Designing a minibinder against arsenate reductase

The target was arsenate reductase, an enzyme that converts arsenate to arsenite.

Target sequence: MAITIYHNNACSNSRGALALIREAGIEPEIIEYLTNPPTREQLVALIKAAGLTARGAMRDKGELYEQLNLADPSLSDDALIDAMMAHPALINRPFVVTEKGVRLCRPPETVKEIL

Starting design, a 94-residue minibinder: MLENMSDEELLDELDRLLERAVEKGFKSPAARRRLREIAREVRKRLEDRDKALKALEIFDLIEDANEDSNYIKNPAVEEFYERAKERLRELLKR

Predicted starting complex, target first:
């Protein structure tokens, strides 16, 4: 089974999801999205396939989020996606992709739904 | 007051906070507040908008690391914090 994880090793949810994939006997493709972010088209596809809104895919806290006034409800989905493309730290994690679907694995055990 | 600290004193203040965060994370409201105060002071010192936003990215990643702390020192978080400090030091030198 081909599995991709958008990974941040400093994040416990990301490490937890990766560990569960490996416990299932699968070595995933690891994308360190902070330095190798998805393309805009890939990000849009991840959000849609995970059944999320752009807001649901974004980290909604921190100084960057506040500085950019991202809580403003008048911001379009495109504006939020543009922010995530400009600042990959705004992308929530980990997204995991399998042949069964896409999940934002917070908590990590969510990954079991698509293994 | 953070505004009266030199850049090195400010980074020393961050370092003291990070030494505790490798085990405890930023679950404490006081710890989160202090981190965010340091973040705002660093931002104010950076006139270049791109550098200022990059610094805030780094601080947000610092806060998120060790989010589910179990009070055991985490080597992955410790390594990340060392790199994050160096990135912030580099931003402040310019």

Every structure and binding outcome here came from computation rather than experiment.

The starting design lay with its third helix across the target. On that helix, Leu53, Leu56 and Glu57 gathered around the target's Leu64, Asp60 hydrogen-bonded to the target's backbone, and Asp64 formed salt bridges with the target's Arg59 and Arg93. Arginines on the binder's second helix reached the target's Glu63, Glu66 and Gln67, while Phe80 on the fourth rested on the target's Ala10. Each variant was made from the best design so far, called the parent.

Variant 1. The edits were aspartate 60 to arginine, alanine 65 to methionine and asparagine 74 to isoleucine. Asp60 had bonded to the backbone of the target's Glu63 and Leu64, while Ala65 and Asn74 only grazed the target. The predicted effect on target engagement was a large reduction. No reliable pose emerged. Arginine probably could not replace a carboxylate that accepted backbone hydrogen bonds, though the other edits may have contributed.

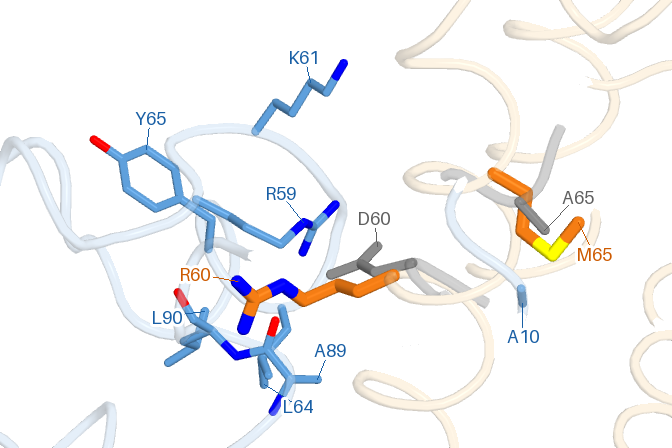
Aspartate 60 to arginine and alanine 65 to methionine, overlaid on the parent's pose near target Ala10, Arg59 and Leu64, with old side chains gray, new ones orange and target residues blue. Throughout, dashed lines are the polar contacts of just the one model drawn; a bond that most other predictions lack is treated as absent in the text.

Variant 2. Leucine 53 to valine came with aspartate 64 to glutamate. Leu53 had packed against the target's Leu64 and His87, and Asp64 against its Arg59 and Arg93. The pair was expected to weaken the complex greatly. Val53 no longer reached Leu64, and Glu64 kept its salt bridges but stopped packing on Arg93. With charge conserved, side-chain length seemed to matter at one or both positions.

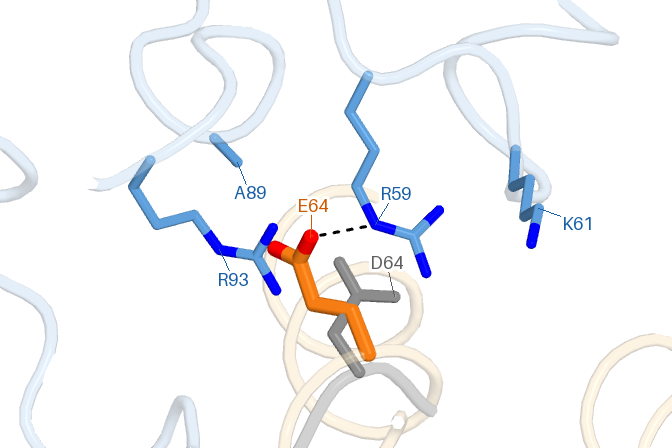
Aspartate 64 to glutamate, beside target Arg59 and Arg93.

Variant 3. The single edit was glutamate 57 to methionine. Glu57 had touched the target's Leu64, His87 and Ala89, hydrogen-bonding to the histidine. With methionine in place, the modelled binder underperformed the parent. Met57 kept Leu64 and Ala89 but lost His87, so a long nonpolar side chain apparently offered too little in exchange.

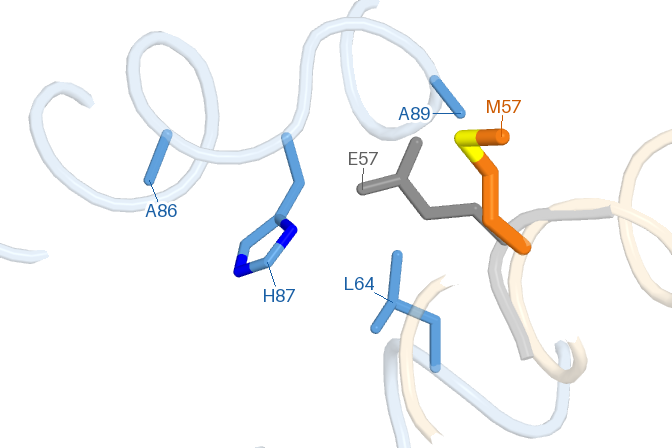
Glutamate 57 to methionine, near target Leu64, His87 and Ala89.

Variant 4. Aspartate 64 to asparagine and glutamate 67 to glutamine changed two acids that had paired with the target's Arg59, Arg93 and Arg106. Carrying both, the binder was predicted to attach far less firmly. The amides made hydrogen bonds in place of salt bridges, probably a poor trade at one or both positions beside so much positive charge.

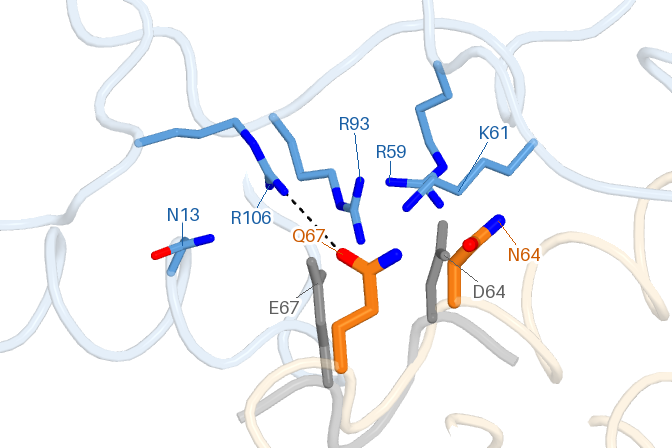
Aspartate 64 to asparagine and glutamate 67 to glutamine, near target Arg59, Arg93 and Arg106.

Variant 5. The edits were arginine 40 to tyrosine, aspartate 60 to asparagine and aspartate 64 to serine. Arg40 had paired with the target's Glu63, Asp60 with its backbone and Asp64 with its arginines. Were the binder to take these on, the computed result would be a large loss of binding. The model found no dependable placement, plausibly because several charged anchors disappeared together.

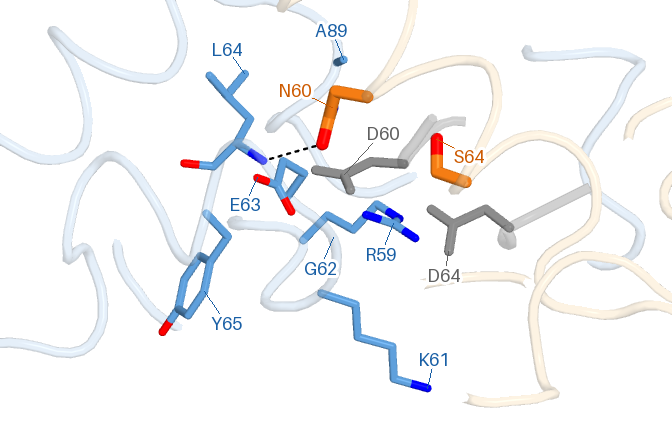
Aspartate 60 to asparagine and aspartate 64 to serine, near target Arg59, Glu63 and Leu64.

Variant 6. This combined aspartate 60 to tyrosine, glutamate 67 to methionine and asparagine 74 to arginine. The old residues had met, respectively, the target's backbone, its Arg93 and Arg106, and, faintly, its Arg15. Predicted engagement fell far below the parent's. The pose was uncertain, but a bulky ring at position 60 seemed a likely obstacle.

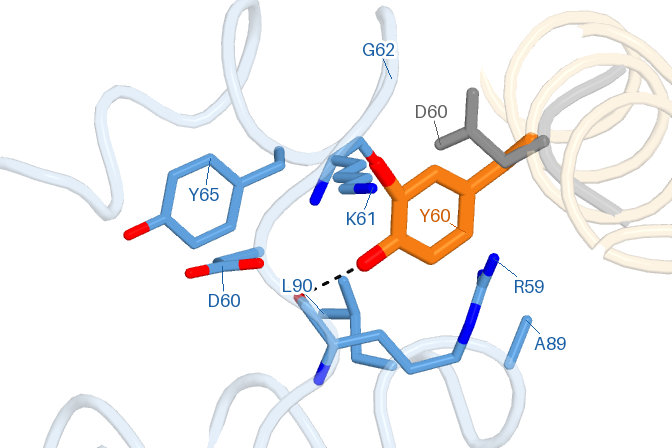
Aspartate 60 to tyrosine, near target Arg59, Lys61 and Gly62.

Variant 7. Asparagine 74 to histidine changed a loop residue that had only brushed the target's Arg15. The edit was expected to strengthen the complex, and this variant became the parent. His74 packed against Arg15 and hydrogen-bonded to it, while the binder's Glu67 gained a salt bridge to the target's Lys61. The imidazole probably suited arginine by offering both a flat face and a hydrogen-bond acceptor.

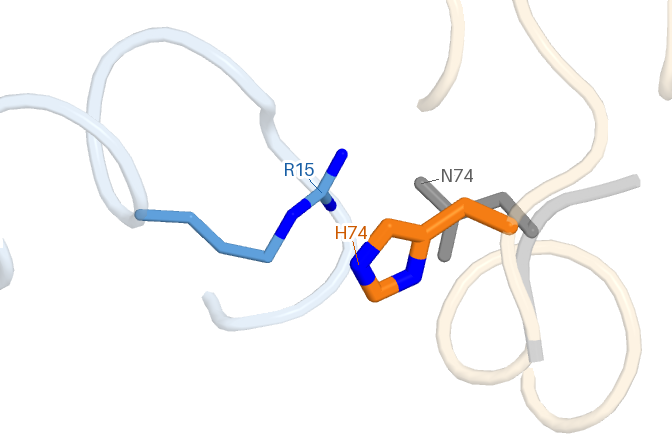
Asparagine 74 to histidine, beside target Arg15.

Variant 8. The edits were arginine 36 to asparagine, arginine 43 to valine and aspartate 64 to asparagine. Arg36 had paired with the target's Glu66, Arg43 had grazed its Gln67, and Asp64 had bridged its Arg59 and Arg93. With these in place, the modelled binder fell far short of the parent. Asn36 scarcely reached the target, Val43 made no lasting contact, and Asn64 held only Arg59. Lost salt bridges on both helices were the likely cost.

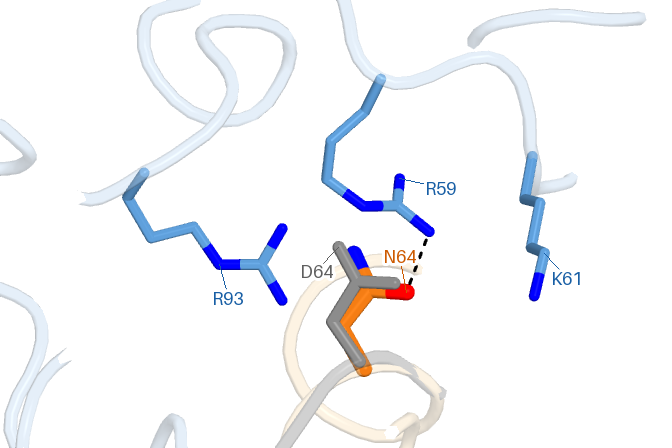
Aspartate 64 to asparagine, near target Arg59, Lys61 and Arg93.

Variant 9. Glutamate 57 to glutamine came with alanine 65 to glycine and phenylalanine 80 to tryptophan. Glu57 had bonded to the target's His87, while Ala65 brushed its Ala10 and Phe80 packed there. The binder was predicted to attach much less firmly. Gln57 retained only Ala89, Trp80 still met Ala10, and the binder's Asp60 lost a salt bridge to the target's Arg59. Glycine may also have loosened the helix.

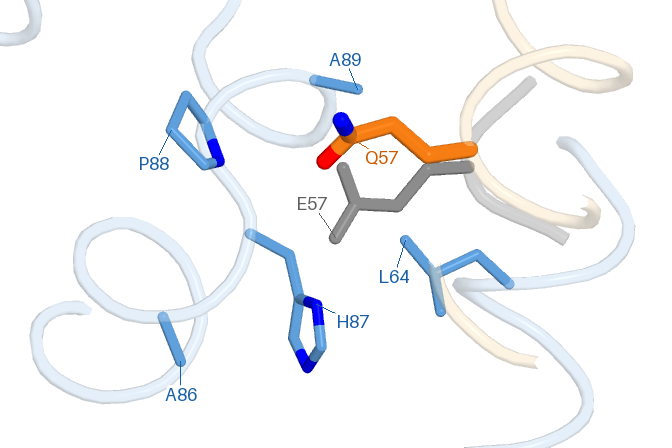
Glutamate 57 to glutamine, near target Leu64, His87 and Ala89.

Variant 10. The edits were leucine 56 to isoleucine, glutamate 57 to glutamine and alanine 76 to arginine. Leu56 and Glu57 had flanked the target's Leu64, and Ala76 had rested on its Asn9. Adopting them would, by prediction, bring a severe loss of binding. No trustworthy pose remained to explain it, though branching at 56 or bulk at 76 could have disturbed the fit.

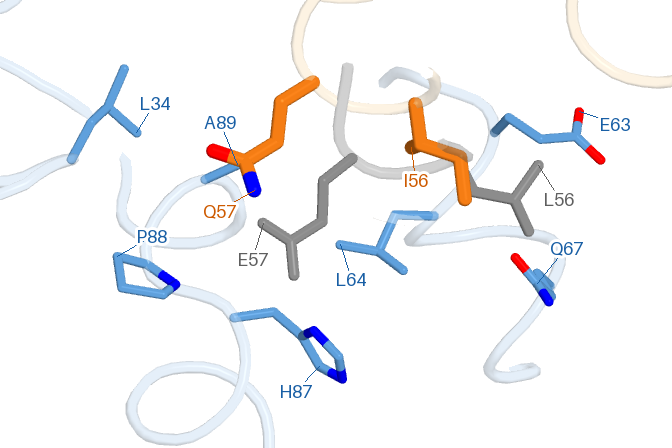
Leucine 56 to isoleucine and glutamate 57 to glutamine, near target Glu63, Leu64 and His87.

Variant 11. Arginine 36 to asparagine and glutamate 57 to lysine replaced the partners of the target's Glu66 and His87. The computed effect on engagement was a steep drop from the parent. The complex could not be placed reliably, so neither the lost arginine nor the reversed charge could be singled out.

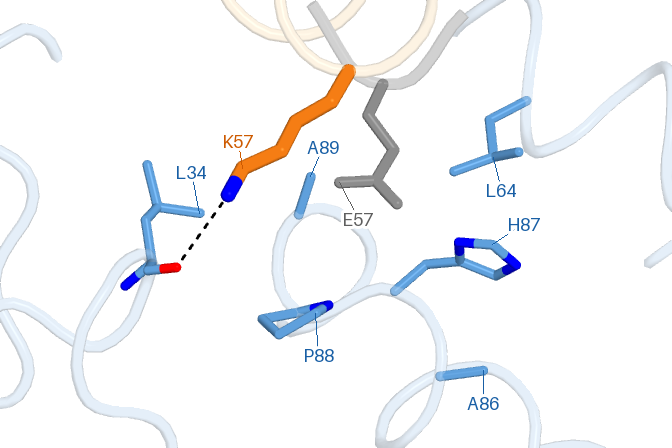
Glutamate 57 to lysine, near target Leu64, His87 and Ala89.

Variant 12. Arginine 32 to lysine and lysine 54 to glutamate altered residues with no persistent target contact. They were expected to strengthen the complex, and both were carried forward. Neither new residue engaged the target either. Elsewhere, the binder's Leu53 gained the target's Leu68, Glu57 moved its hydrogen bond from His87 to the backbone of Ala89, and His74 lost its bond to Arg15. These mixed shifts did not clearly explain the gain.

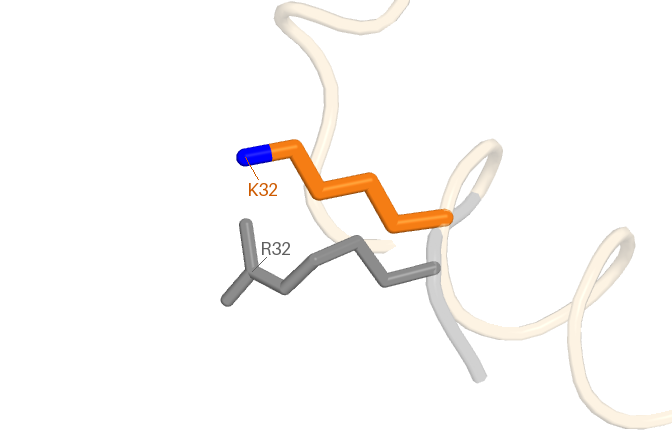
Arginine 32 to lysine, with no target residue near enough to draw.

Variant 13. Leucine 46 to isoleucine came with aspartate 68 to asparagine, both in loops. Leu46 had made no regular target contact, and Asp68 had hydrogen-bonded to the target's Ser12. The modelled binder underperformed the parent. Asn68 bonded to the target's Ser12 and Asn13, but the binder's Leu53 and Ala65 lost packing, suggesting that a local gain came with a poorer overall fit.

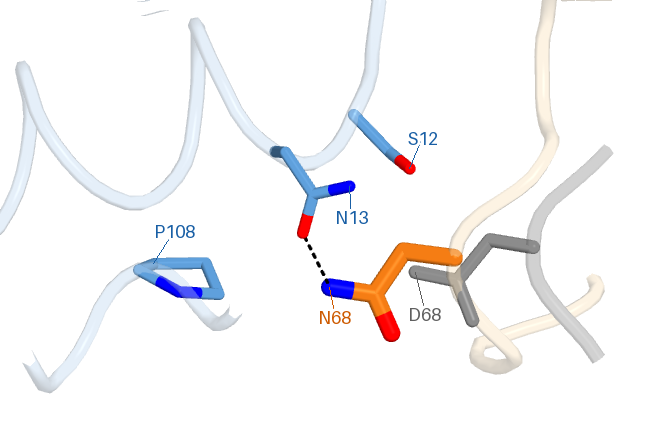
Aspartate 68 to asparagine, beside target Ser12 and Asn13.

Variant 14. The edits were arginine 36 to tyrosine and isoleucine 72 to glutamate. Arg36 had packed on the target's Glu63, and Ile72 had skimmed its Arg15. The binder was predicted to attach less firmly. Tyr36 kept the packing, but Glu72 formed no salt bridge, and the binder's Arg43 and Asp68 lost hydrogen bonds. Placing an acid near an arginine was apparently not enough.

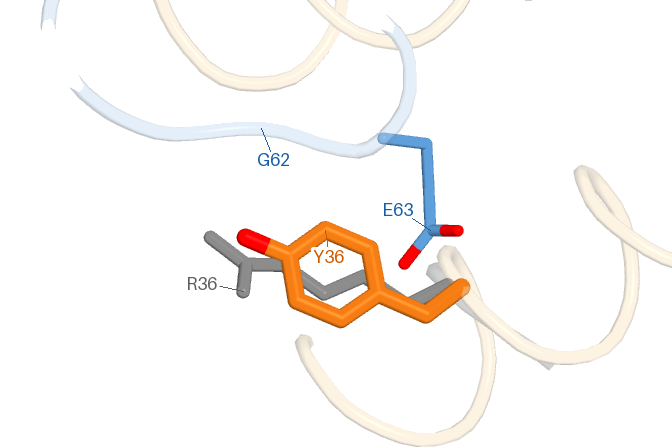
Arginine 36 to tyrosine, near target Gly62 and Glu63.

Variant 15. Alanine 39 to asparagine changed a second-helix residue that had lightly touched the target's Glu63. Were the binder to take it on, the predicted result would be a loss of binding. Asn39 hydrogen-bonded to Glu63, but the binder's Arg43 switched from the target's Gln67 to Glu63, and Arg40 and Leu53 lost packing. The larger residue probably unsettled its neighbours.

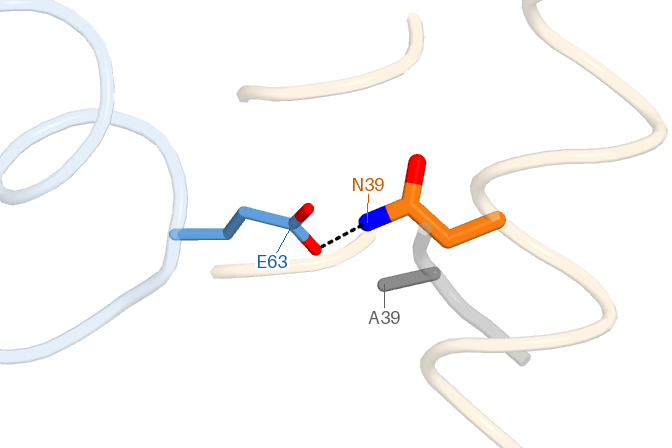
Alanine 39 to asparagine, beside target Glu63.

Variant 16. The edits were arginine 43 to tyrosine, glutamate 57 to alanine and glutamate 67 to arginine. Arg43 had bonded to the target's Gln67, Glu57 had packed on its Leu64, His87 and Ala89, and Glu67 had paired with its Lys61, Arg93 and Arg106. Predicted engagement improved, making this the parent. Tyr43 both bonded to and packed against Gln67, a plausible benefit, and His74 regained its bond to Arg15. However, Ala57 hardly touched the target and Arg67 faced like charges, so the contacts explained the result only partly.

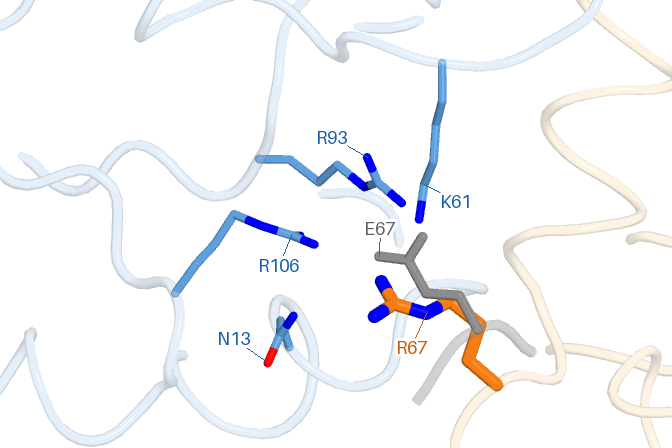
Glutamate 67 to arginine, near target Lys61, Arg93 and Arg106.

Variant 17. Aspartate 64 to asparagine was now tried alone, at the residue that bridged the target's Arg59 and Arg93. It was expected to weaken the complex. Asn64 made only glancing contact with either arginine. Since the amide is about the same size as the acid, the negative charge was very likely what mattered.

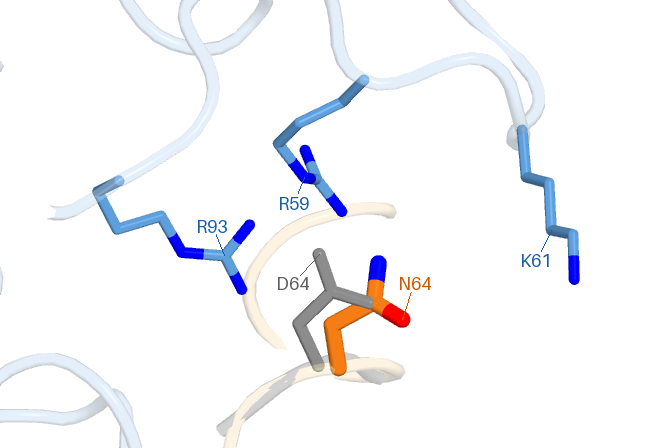
Aspartate 64 to asparagine, beside target Arg59 and Arg93.

Variant 18. Aspartate 60 to lysine came with phenylalanine 80 to tyrosine. Asp60 had held the target's Arg59 and nearby backbone, and Phe80 its Ala10. With both edits, the modelled binder did far worse than the parent. It adopted a different pose, with Lys60 against the target's Ala49 and Gly51 and Tyr80 out of steady contact. The original site probably could not accommodate a positive charge at 60.

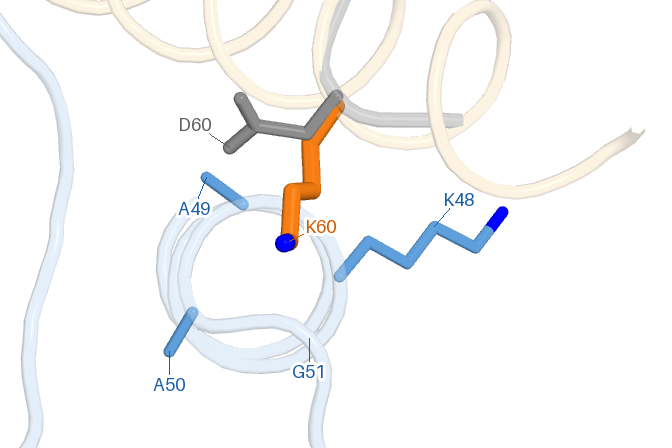
Aspartate 60 to lysine, with the parent overlaid on the new pose near target Ala49 and Gly51.

Variant 19. Tyrosine 43 to arginine and alanine 57 to glutamate restored two starting residues. Tyr43 had held the target's Gln67, and Ala57 had grazed its Leu64 and Ala89. The binder was predicted to attach far less firmly. Glu57 recovered its packing and its bond to the target's His87, but Arg43 scarcely met Gln67. Because Arg67 remained, the earlier gain probably depended on Tyr43, Ala57 or both.

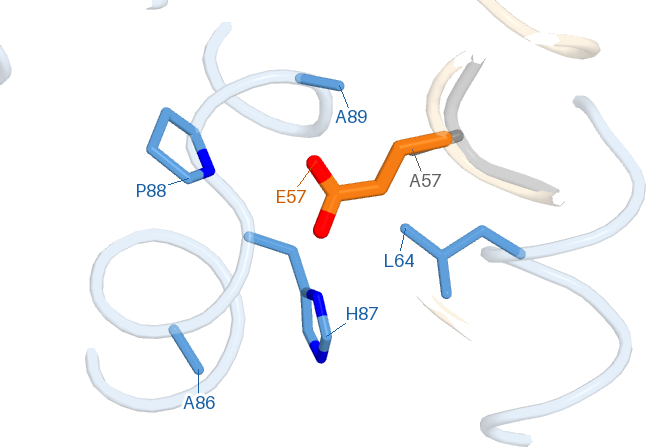
Alanine 57 to glutamate, near target Leu64, His87 and Ala89.

The best design was variant 16, which carried Lys32, Tyr43, Glu54, Ala57, Arg67 and His74. Its interface was modelled with confidence, and its predicted binding was far better than the starting design's.

Final design: MLENMSDEELLDELDRLLERAVEKGFKSPAAKRRLREIAREVYKRLEDRDKALEALAIFDLIEDANRDSNYIKHPAVEEFYERAKERLRELLKR

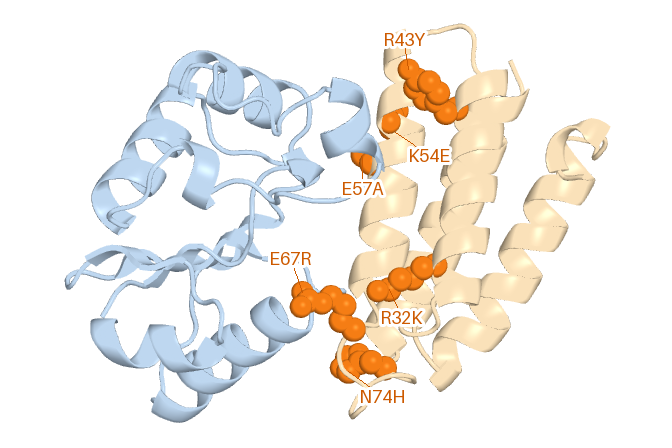
The final complex, with the target pale blue, the binder pale orange and side chains that differ from the start shown as orange spheres.

The predictions favored a binder anchored by two aspartates on its third helix. Asp64 supplied negative charge to the target's Arg59 and Arg93. Asp60 met Arg59 and the backbone of Glu63 and Leu64, and every variant replacing it lost or changed the pose, although it was never edited alone. Around them, the favored designs kept leucines at 53, 56 and 61 for nonpolar packing, arginines at 36 and 40 against the target's Glu63, and Ala76 and Phe80 against its Asn9 and Ala10.

At the edges, the predictions favored flat polar rings that could both pack and hydrogen-bond: histidine at 74 against the target's Arg15 and, with less direct support, tyrosine at 43 against its Gln67. Alanine sufficed at 57 in the final combination, while arginine at 67 had no demonstrated benefit of its own. The changes to avoid were neutralizing Asp64, placing bulk or positive charge at 60, and introducing methionine at 57 or asparagine at 39.